Engineer: The target is a TetR family transcriptional regulator from Actinomycetes: MLDASLDAIAARPPRLSYDVLADLAAVNKTTLYRNWPDPADLVIEALDTDAGPPPLEPGSDLRSRLRDLAADARRWFETERNRLVVTTTLAMAQHDSRVAAAFDRYWSRRFARLGTDDPAARRAADTLAAQTMFHALVRRRAITDADIETWVEVAMSTLD

The starting minibinder is: MSRRRRRRKKRKKIKELAAELQRLQMAAIVLIIIYASDYDYDDYGDGGGGSDSDSDSAYSEEFEEEIARLMERLEKRIEEKYEKLLEALA

Computed backbone of the complex, before any changes:
Amino acid sequence: MLDASLDAIAARPPRLSYDVLADLAAVNKTTLYRNWPDPADLVIEALDTDAGPPPLEPGSDLRSRLRDLAADARRWFETERNRLVVTTTLAMAQHDSRVAAAFDRYWSRRFARLGTDDPAARRAADTLAAQTMFHALVRRRAITDADIETWVEVAMSTLD
Amino acid sequence: MSRRRRRRKKRKKIKELAAELQRLQMAAIVLIIIYASDYDYDDYGDGGGGSDSDSDSAYSEEFEEEIARLMERLEKRIEEKYEKLLEALA
């Protein structure tokens, strides 16, 4: 029942915020419409041209890298603009595979900071990402250092 | 030894709880994304003049109630799984 209800709701096409898209492109709406008549092209270009955060310090261990990932996510979600950019991009990705692929490329560059191709480490990072995103987007409460330590401990505990 | 076997069983339980928690959290995030994406947005595919802003944020009362019920159930299950996960870590 829950899964079927979610599937029915997720099949509905999202509507996009052109104000958010204009902010992402750093242009007004008129310029936006003229240069990106398909807004998916704008989002794909923005995602693909973002190099992501710089690599973490060489030699750091996985726990520290997971902690830094969570801290970076906390900083990103501090502003309503960034929360709206993420939700708008994810909404487009639900129904546009080109945006979904660009989003995957974007997040792969962020996850490269784990310093490993180990699928277990990637799954641990995914649990951490889900916790940070849920807290920032659904709960809308400040993420504390204690939250991050707990979530990193959960992630590390899944590795073995 | 019995100690090594207990640690392996504990880790398996933590993995299962974490995976389920992640699924529930992602479901809640998707629900928020769908709901948030329905506010005032121009119909960009209309050729410019046709945004009658009959906003889809005017979803039927029945639809909004269904979303609220689903979110409440998701949050309750997420809380339950998170608490069980913390207990398993202790």
């Amino acid at each position: 029942m829950l899964d079927a209800s979610l599937d029915a709701i997720a099949a509905r096409p999202p509507r996009l915020s052109y104000d958010v898209l204009a902010d992402l492109a750093a242009v007004n709406k008129t310029t936006l419409y003229r240069n990106w008549p398909d807004p998916a092209d704008l989002v794909i270009e923005a995602l693909d041209t973002d190099a992501g955060p710089p690599p973490l310090e060489p030699g750091s261990d996985l726990r520290s890298r997971l902690r830094d990932l969570a801290a970076d996510a906390r900083r990103w979600f501090e502003t309503e603009r960034n929360r709206l950019v993420v939700t708008t991009t994810l909404a487009m990705a639900q129904h546009d595979s080109r945006v979904a692929a660009a989003f995957d490329r974007y997040w792969s560059r962020r996850f490269a900071r784990l310093g490993t191709d180990d699928p277990a480490a990637r799954r641990a990072a995914d649990t951490l990402a889900a916790q940070t995103m849920f807290h920032a987007l659904v709960r809308r409460r400040a993420i504390t250092d204690a939250d991050i330590e707990t979530w990193v401990e959960v992630a590390m505990s899944t590795l073995d | 030894m019995s100690r090594r076997r207990r640690r392996r069983k504990k880790r398996k339980k933590i993995k299962e709880l974490a995976a389920e928690l992640q699924r529930l959290q992602m479901a809640a995030i998707v629900l928020i994304i769908i709901y948030a994406s329905d506010y005032d947005y121009d119909d960009y595919g209309d050729g410019g003049g046709g945004s009658d802003s009959d906003s889809d944020s005017a979803y039927s009362e029945e639809f909004e109630e269904e979303i609220a019920r689903l979110m409440e159930r998701l949050e309750k299950r997420i809380e339950e799984k998170y608490e069980k996960l913390l207990e398993a870590l202790a």

Analyst: Every structure and change in binding discussed here is computed, not measured.

Engineer: Does S37Q+Y44V+R73M+E79Y improve or worsen binding? Binder Ser37 forms a backbone hydrogen bond with target Arg15, while Tyr44, Arg73 and Glu79 meet target Tyr18, Leu2 and Arg139.

Analyst: Neither; the prediction is neutral, so we keep the start. The hydrogen bond, Tyr18 packing and Arg139 salt bridge disappear, suggesting they are dispensable.

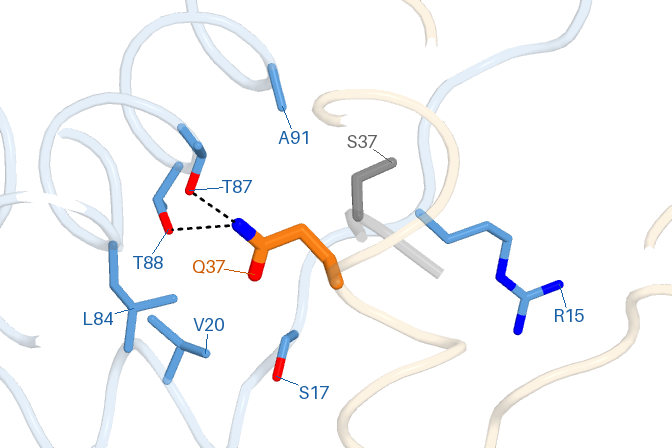
S37Q near target Arg15, Thr87 and Thr88, with the old side chain gray, the new orange and the target blue. These views use one predicted model apiece and draw its polar contacts as dashes; the text counts only contacts that most of the models share.

Engineer: What happens with R11E+E66S+L70A+L89Q? Binder Arg11, Leu70 and Leu89 contact target Asp160, Leu2/Ser5 and Val154 respectively; Glu66 grazes target Ile9.

Analyst: Predicted binding falls sharply, with no reliable pose. Shrinking one leucine and making another polar may weaken hydrophobic packing.

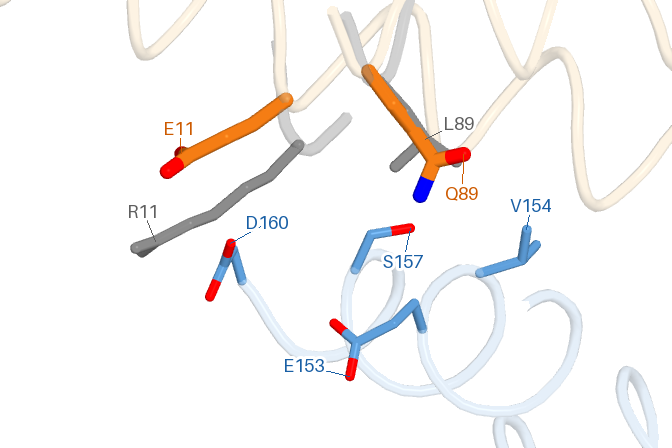
L89Q and R11E near target Val154 and Asp160.

Engineer: Does L21Q+Y44M+E66I+I67F lose affinity? Binder Tyr44 and Ile67 rest on target Tyr18 and Ile9; Leu21 and Glu66 make marginal contact.

Analyst: Yes, much predicted affinity is lost, and placement becomes uncertain. Phenylalanine might crowd target Ile9.

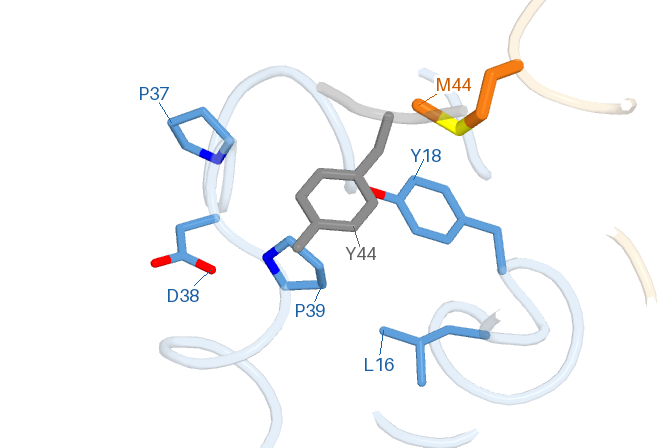
Y44M near target Leu16 and Tyr18, overlaid on the earlier pose.

Engineer: Does R11K+A28L+I29V+L85K enhance binding? Binder Arg11 meets target Asp160, Ala28 and Ile29 share target Phe134, and Leu85 covers target Val154.

Analyst: No, modelled binding drops steeply, without a dependable pose. Reshaping the Phe134 contact or putting charge against Val154 could be responsible.

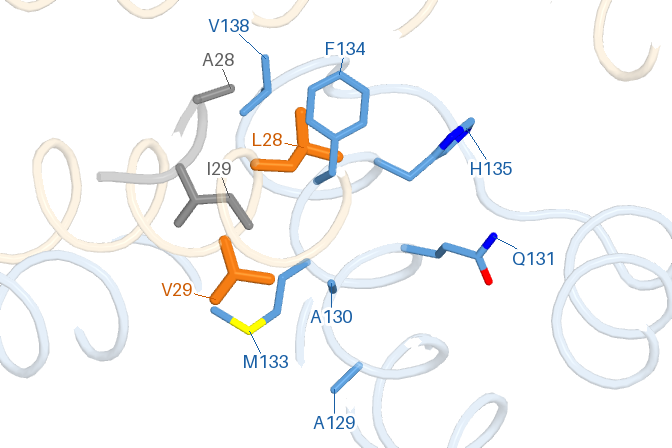
I29V and A28L near target Met133 and Phe134, overlaid on the earlier pose.

Engineer: Is Q25S+S37Q+D56Q+L89H better or worse? Binder Gln25 lies against target Ala130, Gln131 and Phe134, Ser37 bonds to target Arg15, and Leu89 meets target Val154. Asp56 has no steady partner.

Analyst: Far worse in the prediction, with no trustworthy pose. Serine may be too short, or histidine too polar.

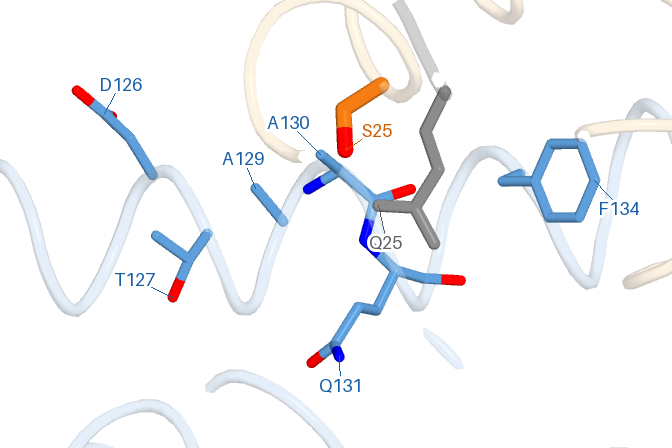
Q25S near target Ala130, Gln131 and Phe134, overlaid on the earlier pose.

Engineer: What happens with I33V+F63L+I78V+L86I? Binder Ile33 contacts target Thr87, Leu90 and Ala91. Phe63, Ile78 and, faintly, Leu86 meet target Ile9/Arg12, Phe134 and Thr150.

Analyst: Binding likely stays put, so nothing carries forward. Both valines retain their partners, perhaps because they preserve isoleucine's branching, though Leu63 only brushes target Arg12.

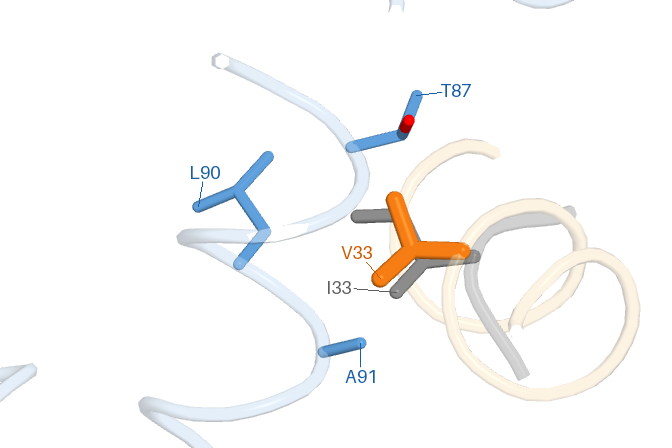
I33V beside target Thr87, Leu90 and Ala91.

Engineer: Does I32M+Y44W+L70F+E75D lose affinity? The original residues meet target Val138, Tyr18, Leu2/Ser5 and Arg139 respectively.

Analyst: No, predicted affinity is preserved, and the start remains best. The pose shifts: Met32 reaches target Leu137, Trp44 finds target Leu16, Leu21 and Pro39, and Asp75 keeps the salt bridge. That packing may offset Phe70 losing contact.

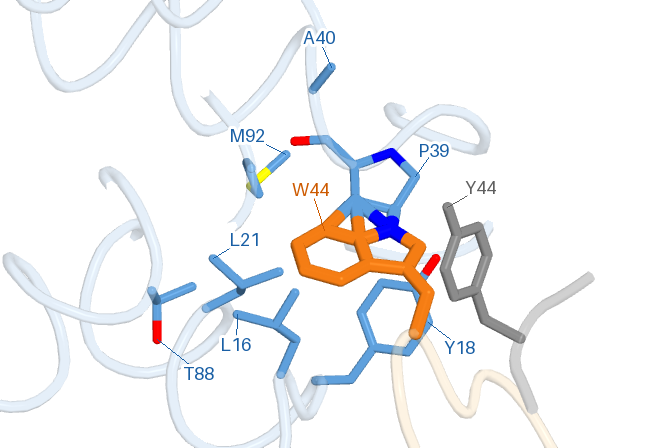
Y44W near target Leu16, Leu21 and Pro39, with the old binder overlaid on the new pose.

Engineer: Does I29T+D42R+Y59E+L74A enhance binding? Binder Ile29 and Leu74 cover target Met133/Phe134 and Leu2; Asp42 and Tyr59 skim target Lys29 and Arg12.

Analyst: No, computed binding is greatly reduced and the pose unresolved. Threonine and alanine both remove hydrophobic surface, a plausible cause.

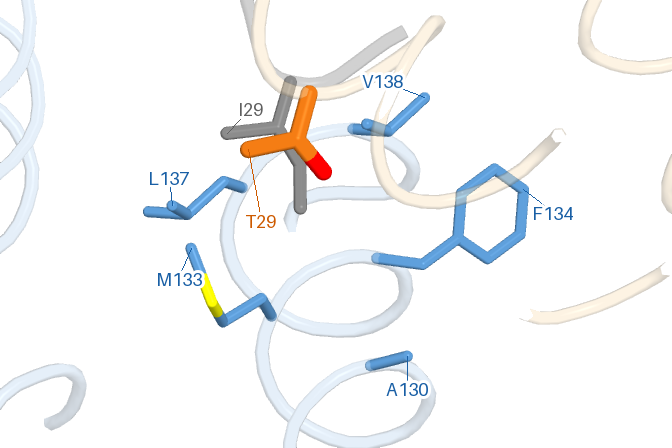
I29T near target Met133 and Phe134.

Engineer: Does Q22E+A27M+Y41L+L89R help or hurt? Binder Gln22, Tyr41 and Leu89 contact target Asp126/Ala130, Arg15 through Ser17, and Val154; Ala27 grazes target Leu6.

Analyst: It is predicted to hurt badly, leaving no credible pose. Glu22 could repel target Asp126, and Arg89 seems ill suited to nonpolar Val154.

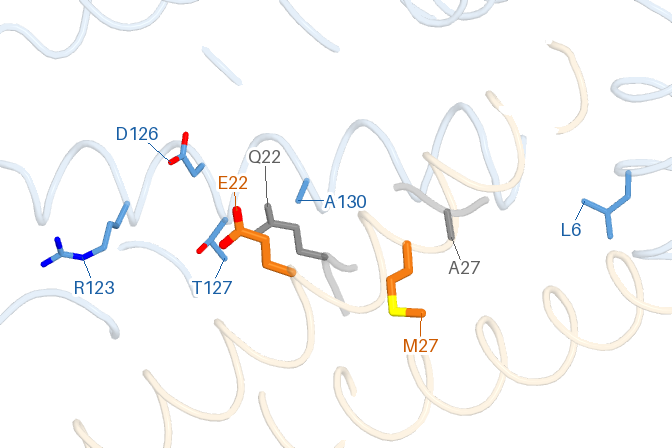
Q22E and A27M near target Asp126 and Leu6.

Engineer: What happens with M26A+V30G+F63M+R73M? Binder Met26 and Phe63 rest on target Ala130 and Ile9/Arg12; Val30 and Arg73 brush target Gln94 and Leu2.

Analyst: Binding likely goes down. Ala26 and Gly30 lose contact, Met63 keeps little, and binder Tyr41 disengages. Glycine may also loosen the first helix.

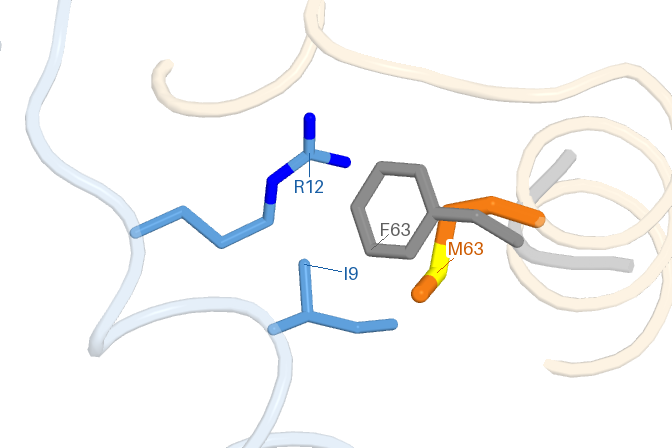
F63M beside target Ile9 and Arg12.

Engineer: Does R11K+Y44T+D56F+I78L lose affinity? Binder Arg11, Tyr44 and Ile78 meet target Asp160, Tyr18 and Phe134; Asp56 lacks a stable contact.

Analyst: Yes, the predicted loss is large, with no convincing pose. The contacts don't explain it, though every variant replacing Arg11 so far fares poorly.

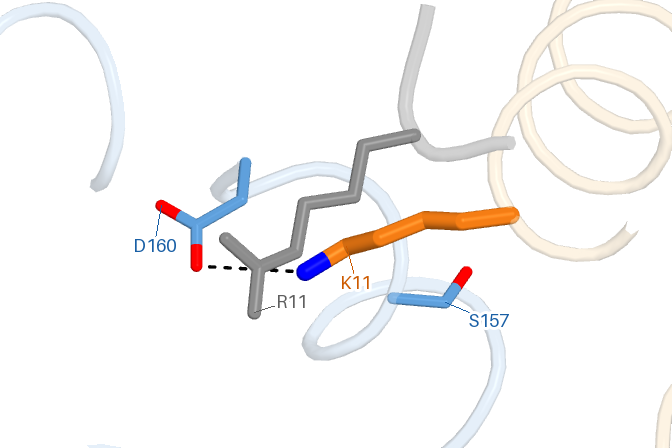
R11K near target Ser157 and Asp160.

Engineer: Does V30R+Y59E+I67V+L89I enhance binding? Binder Val30 and Tyr59 graze target Gln94 and Arg12; Ile67 and Leu89 sit against target Ile9 and Val154.

Analyst: Yes, modelled binding improves, making this the best design so far. Ile89 keeps target Val154 and adds Ser157, plausibly because it stays hydrophobic. Arg30 and Val67 touch only lightly, and Glu59 has no steady partner. Binder Gln25 gains a hydrogen bond to target Gln131, and binder Asp38 pairs with target Arg12, while binder Glu79 loses its salt bridge. No single substitution can claim the gain.

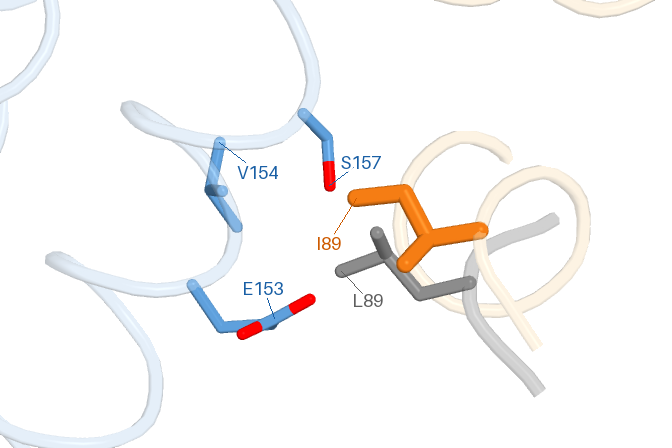
L89I near target Val154 and Ser157.

Engineer: On that design, does I33A+S37K+Y41W+E79D improve or worsen binding? Binder Ile33 contacts target Leu90 and Ala91, Ser37 and Tyr41 share target Arg15, and Glu79 is unpaired.

Analyst: It improves predicted binding, and all four substitutions carry forward. Ala33 also reaches target Thr87, suggesting a small side chain suffices there. Trp41 keeps target Arg15, and Asp79 restores the salt bridge to target Arg139. Lys37 disengages and the pairing with target Arg12 goes.

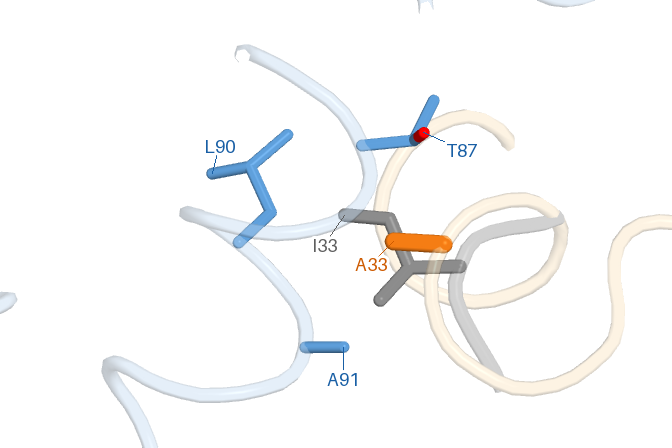
I33A beside target Thr87, Leu90 and Ala91.

Engineer: What happens with K15S+A18N+D38Y+Y39R? Binder Lys15 lies on target Thr158 and pairs with Asp160, Ala18 skims target Thr127, Tyr39 covers target Leu84, and Asp38 is free.

Analyst: Binding likely falls below the best design so far. Asn18 hydrogen-bonds to target Thr127, but that apparently cannot repay losing the Asp160 salt bridge, Leu84 packing and Gln131 hydrogen bond.

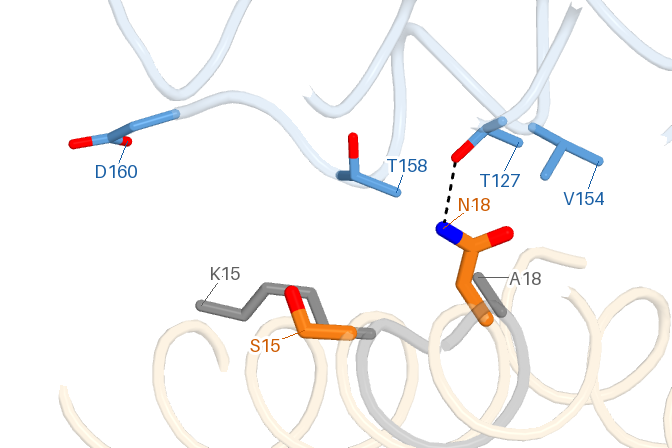
A18N and K15S near target Thr127, Thr158 and Asp160.

Engineer: Does Q25N+W41Y+E64L+Y82F lose affinity? Binder Gln25 and Tyr82 hydrogen-bond to target Gln131 and Trp151; Trp41 contacts target Arg15, which Glu64 brushes.

Analyst: Yes, predicted affinity is lost. Tyr41 adds target Leu16, and Asn25 and Phe82 still pack, but both hydrogen bonds vanish, probably because asparagine is shorter and phenylalanine lacks the hydroxyl.

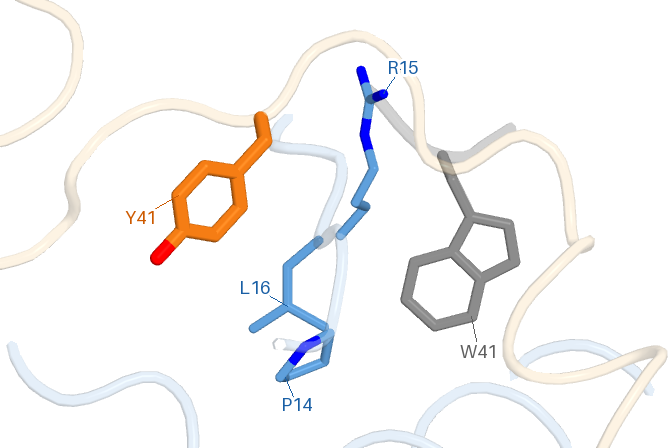
W41Y near target Arg15 and Leu16, with the old binder overlaid on the new pose.

Engineer: Which design is best overall?

Analyst: The one combining V30R+Y59E+I67V+L89I with I33A+S37K+Y41W+E79D. It is predicted to bind far better than the start, with a confidently modelled interface: MSRRRRRRKKRKKIKELAAELQRLQMAAIRLIAIYAKDYDWDDYGDGGGGSDSDSDSAESEEFEEEVARLMERLEKRIDEKYEKLLEAIA

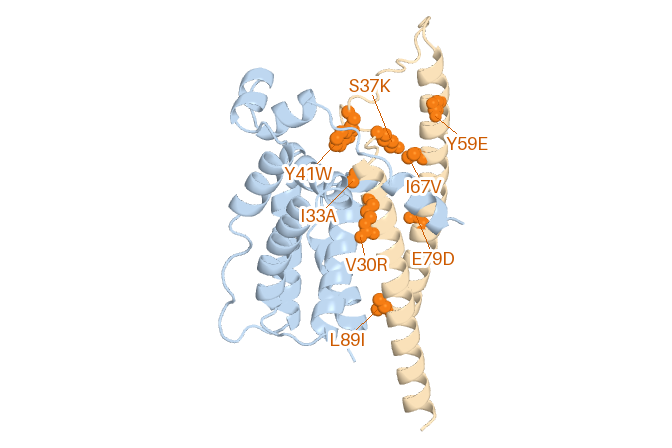
The final complex, with the target pale blue, the binder pale orange and the changed side chains as orange spheres.

Engineer: What does this target want from a binder?

Analyst: The predictions favor broad hydrophobic packing from both helices. Binder Met26, Ala28, Ile29, Ile32 and Ile78 cover the target patch of Met133, Phe134 and Val138. Binder Leu31, Ile34, Phe63, Leu70 and Leu74 line target Leu2, Leu6 and Ile9, while binder Leu85 and Ile89 cover target Val154. Binder position 33 can be small, and the loop's Tyr39 and Trp41 lay rings against target Leu84 and Arg15.

They also favor specific polar partners: binder Gln25 for target Gln131, Tyr82 for target Trp151, Lys15 for target Asp160, and acids at 75 and 79 for target Arg139.

Variants that replace binder Arg11, shorten Gln25 or Ile29, or put polar side chains at 85 or 89 all fare worse in the predictions. Those changes look best avoided, though each comes bundled with other substitutions.